Our target is a type II toxin-antitoxin system PemK/MazF family toxin from Eubacteriales.

Here is its sequence: MIMIEQGDMLRVGGIQYPVIVVSNNFFNQSGKVIACPIVKNAIEGPLHIKLKDSSVEGIVLCEQVKYLDLKARHYSKLTSTHYFDIMDISDAVMAIFDYQQL

And here is the starting minibinder: GEREEIQAAEREVDRLLDLAYDDGEYFGKALAVLEAVKQTSNFKSSKRKRSFVQFMLSKVETGYLGYQERQREKERNQ

This is the structural model for those sequences.
Amino acid sequence: MIMIEQGDMLRVGGIQYPVIVVSNNFFNQSGKVIACPIVKNAIEGPLHIKLKDSSVEGIVLCEQVKYLDLKARHYSKLTSTHYFDIMDISDAVMAIFDYQQL
Amino acid sequence: GEREEIQAAEREVDRLLDLAYDDGEYFGKALAVLEAVKQTSNFKSSKRKRSFVQFMLSKVETGYLGYQERQREKERNQ
Repeated sequence: MIMIEQGDMLRVGGIQYPVIVVSNNFFNQSGKVIACPIVKNAIEGPLHIKLKDSSVEGIVLCEQVKYLDLKARHYSKLTSTHYFDIMDISDAVMAIFDYQQL
Repeated sequence: GEREEIQAAEREVDRLLDLAYDDGEYFGKALAVLEAVKQTSNFKSSKRKRSFVQFMLSKVETGYLGYQERQREKERNQ
């Protein structure tokens, strides 16, 4: 079983932009992931996280979450980002749902 | 500083987990790196270091579960 991890950046069949896996490793064991698009340009905002610790440059659109069944799709891994980017992205996604975030 | 410490520990654990794909002894080595982070003087006062260790422990655990399943598959396919 190929392990897709939180922070992996993928090209997925049928999707024209790369995505970054935002779901945690326990969720990902099922072969399904929650992912967000990576784009080159975006309006500044608290849900648009610029990648700072990755060889791939881009802005993650944390509000544009996608559920992807990777067992049912062709995909390839481009690279991964690292903890500090993952922390910022995770915080942004959680803030969508958190009544206590400002 | 602390950011560089975390980044270095992350790189080392990731390297060891790559090696652990084929050799289960590397999981113990990955855990030892995280234990060393827990022994640093500011660990108890740094939420960032504690969060980092939890993140990486989850990564080690999922890697180990995957390794165990691959070993069971090899045994079934003998």

All structures and binding effects here are computed predictions, not measurements.

We begin with K59E, and predicted affinity turns out far lower. The binder's K59, in helix 3, rests against target E5, while the mutant finds no reliable pose. Putting one negative charge beside another is a plausible cause. The starting design remains our baseline.

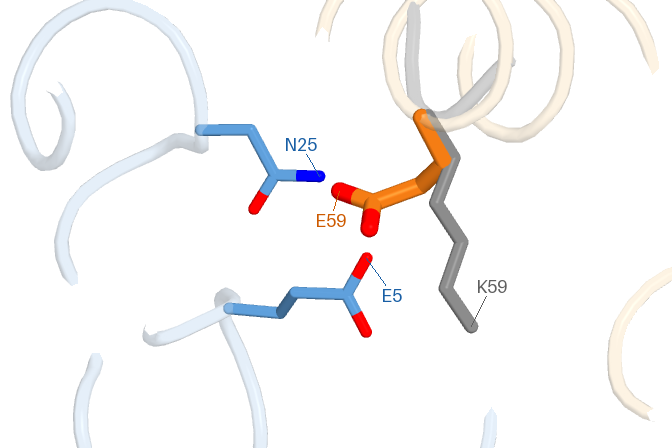
K59E is overlaid on the earlier pose, with the old side chain gray, the new one orange, and target E5 and N25 blue. These views use one predicted model apiece and draw its polar contacts as dashes; a bond that most other predictions lack is treated as absent in the text.

For this binder, E10L is predicted to hinder binding severely. E10, in helix 1, lies against target H82 and Y83 and hydrogen-bonds to the Y83 backbone. Leucine removes a charge close to the target's acidic D53, but its side chain cannot make that bond, which may be why no convincing complex emerges.

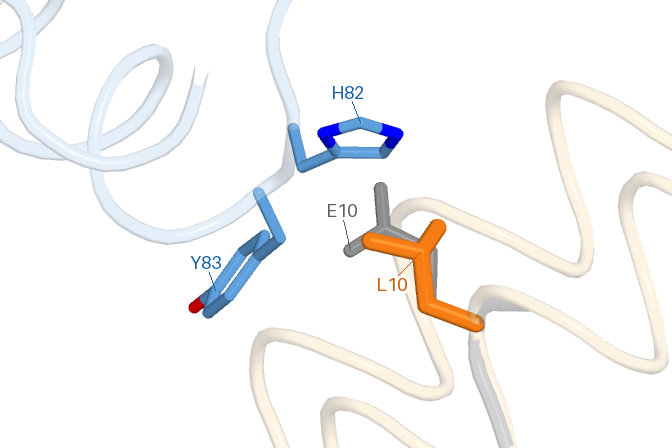
E10L is overlaid on the earlier pose, with target H82 and Y83.

Following F52L/R70Y, the modelled complex is much less stable. Both positions are in helix 3: F52 contacts target Y83 and hydrogen-bonds to it through its own backbone, whereas R70 has no lasting partner. Losing the ring at 52 may be the problem, but the mutant's pose is uncertain and we cannot separate the two mutations.

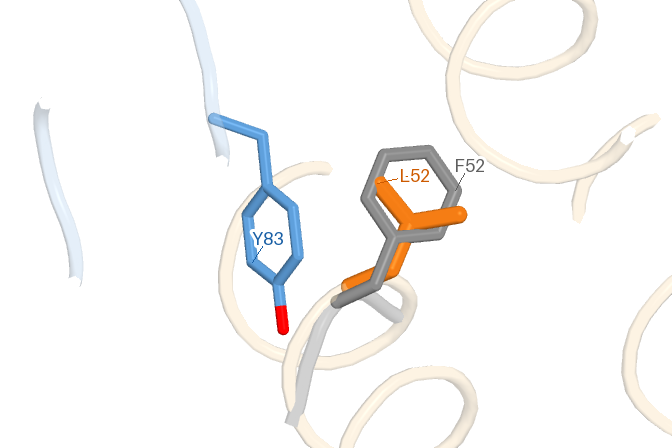
F52L is shown with target Y83.

Predicted affinity after F52Y turns out lower. Tyrosine keeps the aromatic ring and adds only a hydroxyl, yet the binder can no longer be placed with confidence. Perhaps the packing around target Y83 leaves little room for an extra polar group.

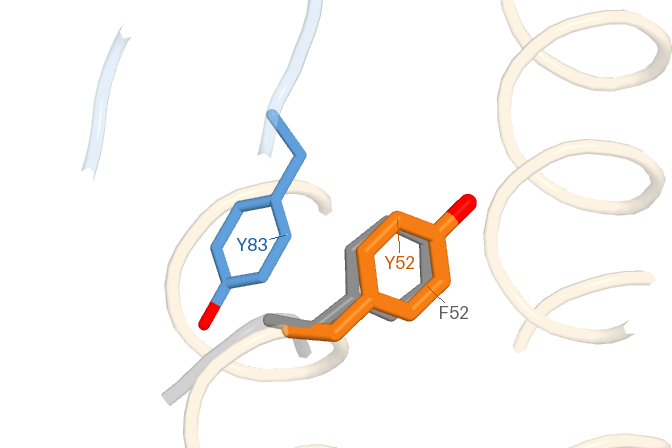
F52Y appears beside target Y83.

The next mutation, K59T, is expected to hinder binding greatly. Threonine brings no negative charge toward target E5, and still no dependable pose appears. Repulsion alone therefore seems insufficient to explain this position, and lysine's reach, positive charge or both probably matter.

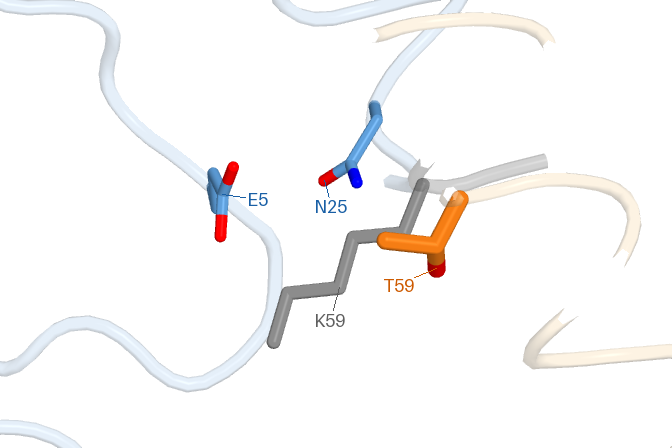
K59T is shown with target E5 and N25.

Following G66F, the computed complex is more stable. Glycine at this helix 3 position has no consistent contact, while phenylalanine lies against target M1, I2 and M3. Binder S58 also picks up target F26. The ring likely helps by covering the hydrophobic side chains at the target's N-terminus, and G66F joins the baseline.

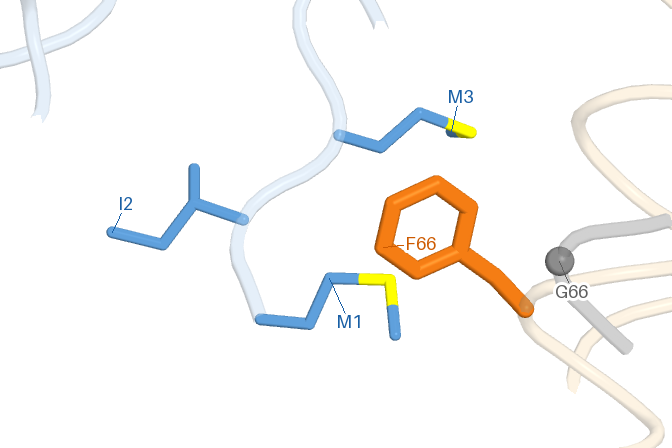
G66F is shown with target M1, I2 and M3.

With K59E/E69L, predicted affinity comes out far below this new baseline. Beforehand, binder K59 only grazes target E5 and N25, and E69, further along helix 3, meets target M1. Afterward there is no trustworthy pose. K59E was damaging alone, so we learn little about E69L.

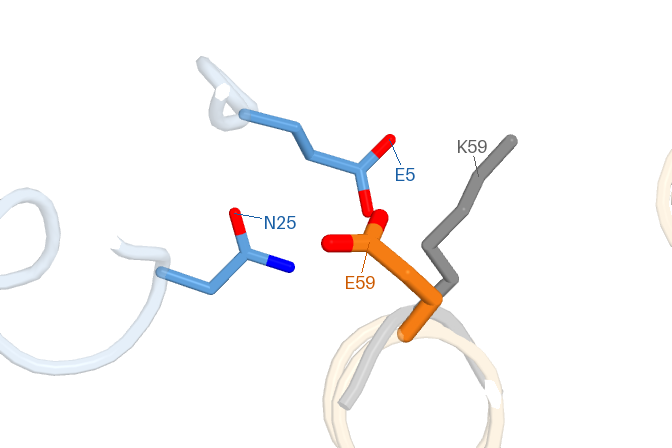
K59E is overlaid on the earlier pose, with target E5 and N25.

For this binder, F52Y/K59R is predicted to hinder binding badly. The baseline's F52 still holds target Y83, but the mutant has no clear docking arrangement. Arginine preserves the charge at 59, though with the unfavorable F52Y alongside it we cannot tell whether it could replace lysine.

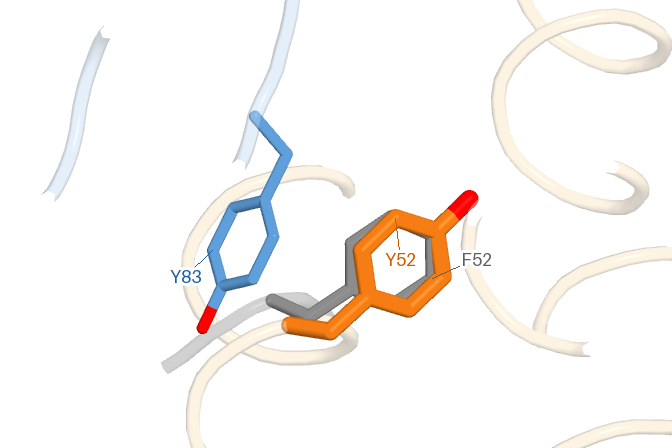
F52Y is drawn with target Y83.

Following E10Q/S51A, the modelled complex is far less stable. Both original residues hydrogen-bond to target Y83, E10 from helix 1 and S51 from helix 3. Alanine lacks serine's hydroxyl, and glutamine changes the charge and bonding pattern at 10. Either or both could account for the failure to settle on a pose.

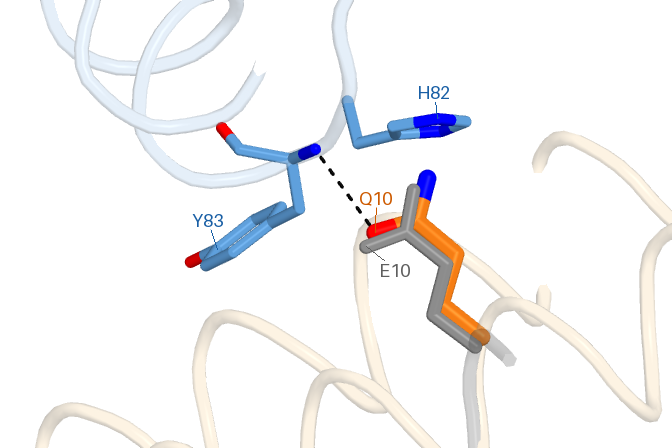
E10Q is shown with target H82 and Y83.

Computed affinity after E61M turns out much lower. In the baseline, E61 of helix 3 leans on target F26. Methionine might seem a natural partner for an aromatic ring, yet the mutant cannot be docked reliably, and that contact does not explain why.

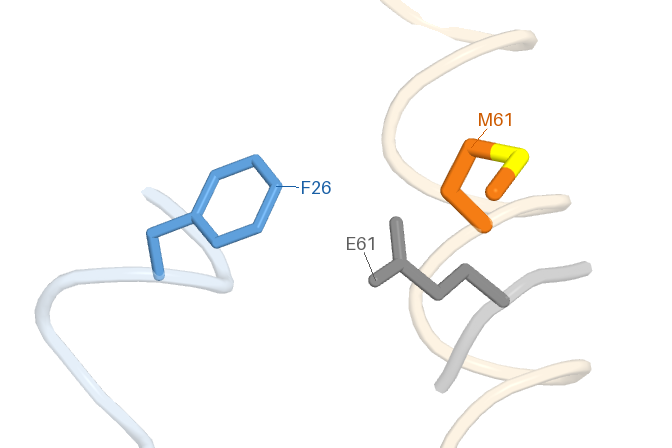
E61M appears with target F26.

In the next step, K59L is predicted to hinder binding severely. Lysine's light contact with target E5 and N25 gives way to an undefined pose. Acidic, small polar and hydrophobic replacements have now each failed alone, so even a faint contact can mark a sensitive position.

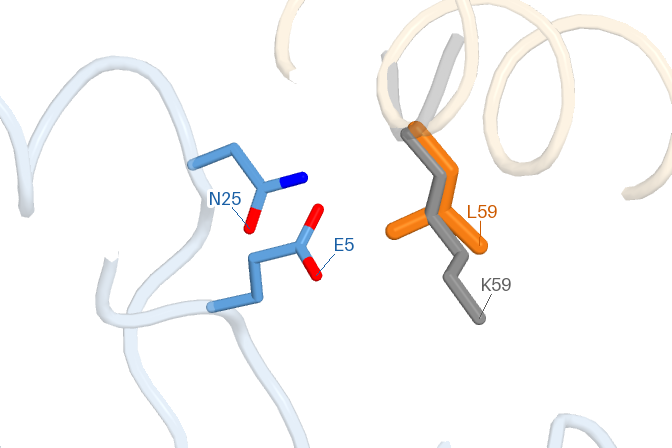
K59L is overlaid on the earlier pose, with target E5 and N25.

Following G1S, the complex is predicted to be more stable. Neither residue, in the loop at the binder's N-terminus, stays in touch with the target, and binder E69 actually loses its contact with target M1. The contacts offer no explanation for the gain. We carry G1S forward with G66F.

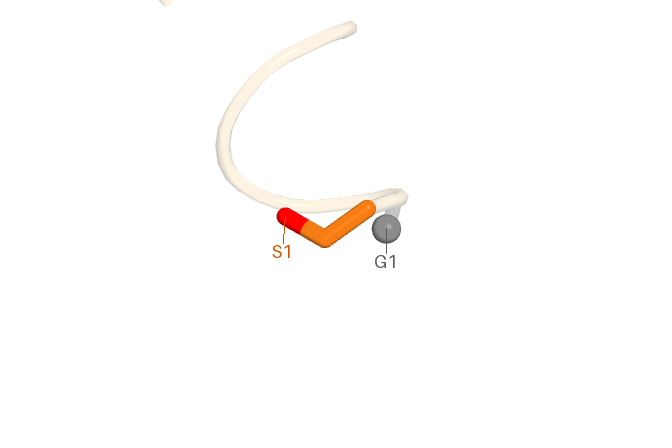
G1S is shown with no target residue near enough to draw.

Predicted affinity following A8S/F66G turns out far lower. Position 8, in helix 1, has no persistent contact before or after. At 66, packing against target M1, I2 and M3 shrinks to a brush with M1. Given the earlier gain from G66F alone, losing the ring is the likely cause, although A8S may contribute.

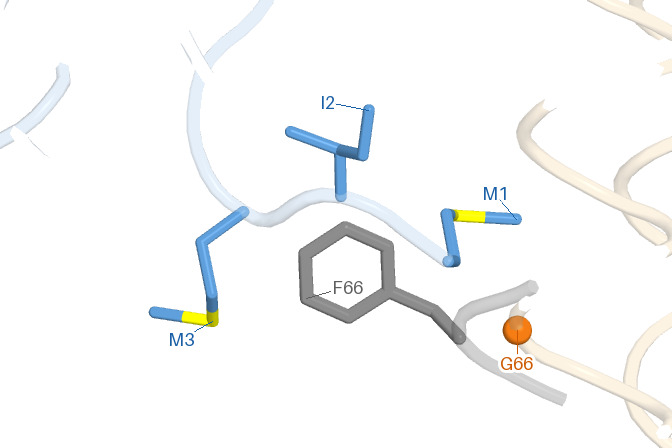
F66G is shown with target M1, I2 and M3.

For this binder, G63R/L65E is expected to help binding. In helix 3, G63 and L65 hardly reach target M3 and Q29, respectively. Now R63 lies along target M3 and E5 and forms a salt bridge with E5, while E65 hydrogen-bonds to target Q29. These complementary pairings apparently outweigh two lost contacts, binder S58 with target F26 and binder F66 with target I2. We cannot credit either mutation separately, and both enter the baseline.

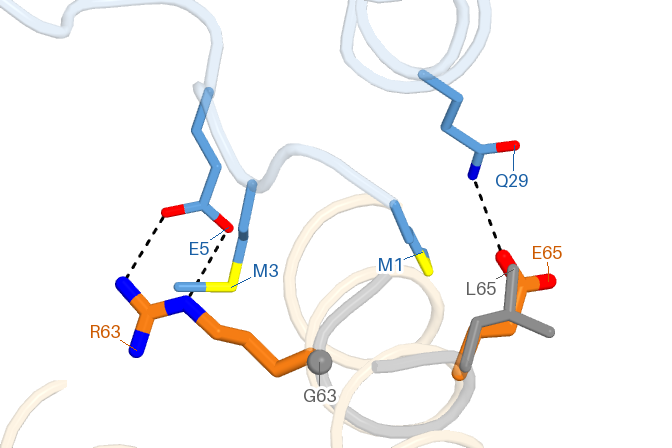
G63R/L65E is shown with target M1, M3, E5 and Q29.

Following E61Q, the modelled complex is about equally stable. In this baseline E61 has no regular target contact, and glutamine makes none either. The contrast with methionine may reflect a preference for polar side chains here, though the baselines differ. We keep E61.

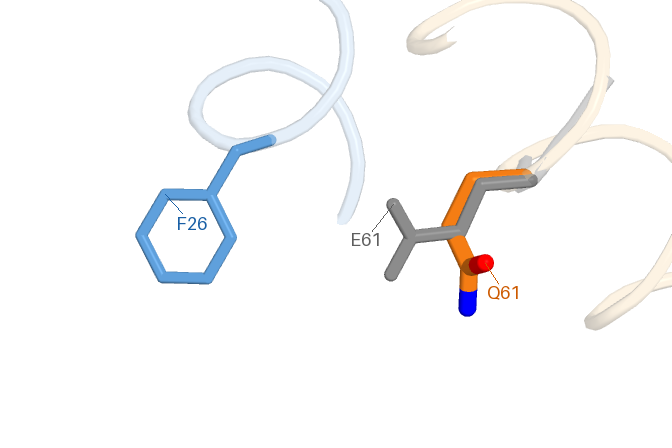
E61Q appears with target F26.

Computed affinity after F55T turns out lower. F55, in helix 3, spans target Y83 and I86, whereas threonine reaches only Y83. Binder T62 gains contact with target F26, but S58 loses a hydrogen bond to target N25. The smaller side chain probably covers too little of this hydrophobic patch, so F55 stays.

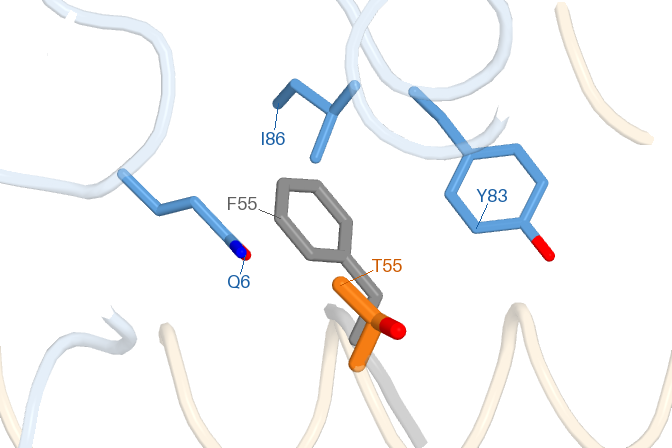
F55T is shown with target Q6, Y83 and I86.

For this binder, E10S is predicted to be roughly binding-neutral. Serine gives up the packing against target H82 and Y83 but keeps the hydrogen bond to the Y83 backbone. Nearby, binder Q7 gains a hydrogen bond to target D53, and binder R11 forms a salt bridge with D53 and contacts H82. Meanwhile binder S51, S58 and E65 lose their hydrogen bonds to target Y83, N25 and Q29. Gains and losses seem to cancel, and we keep E10.

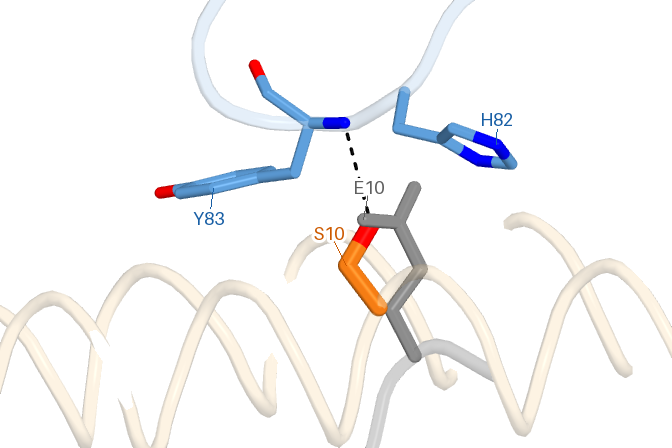
E10S is shown with target H82 and Y83.

The best design, then, carries G1S/G63R/L65E/G66F. It is predicted to bind far better than the starting design, and its interface is modelled with confidence.

Here is its sequence: SEREEIQAAEREVDRLLDLAYDDGEYFGKALAVLEAVKQTSNFKSSKRKRSFVQFMLSKVETRYEFYQERQREKERNQ

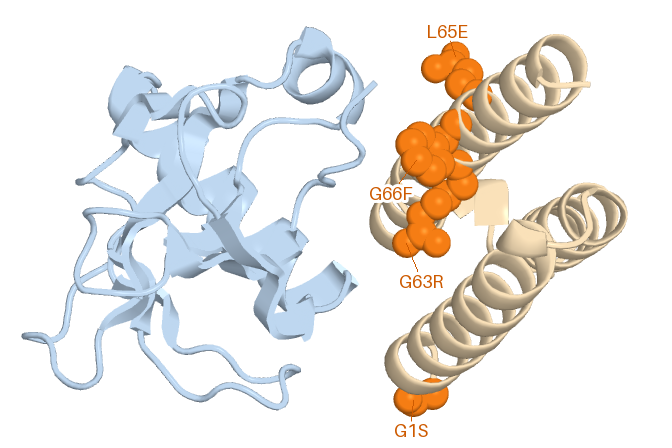
The whole final complex shows the target in pale blue and the binder in pale orange, with side chains that differ from the start as orange spheres.

So what does this target want? The predictions favor a binder that surrounds target Y83 and F84. Binder R3, I6, Q7 and R48 cover F84, while I6, E10, S51, F52 and F55 gather around Y83. Phenylalanine is preferred at 52 and 55, and position 10 appears to need a side chain that can hydrogen-bond to the target backbone, as glutamate and serine do.

Toward the target's N-terminus, the predictions favor lysine at binder position 59, beside target E5, and a large hydrophobic ring at 66, over target M1 and M3. They also favor arginine at 63 together with glutamate at 65, reaching target E5 and Q29. Serine at binder position 1 helps for reasons we cannot see.

What they advise against is glutamate, threonine or leucine at 59, leucine at 10, methionine at 61, an added hydroxyl at 52, and trading the rings at 55 or 66 for small side chains.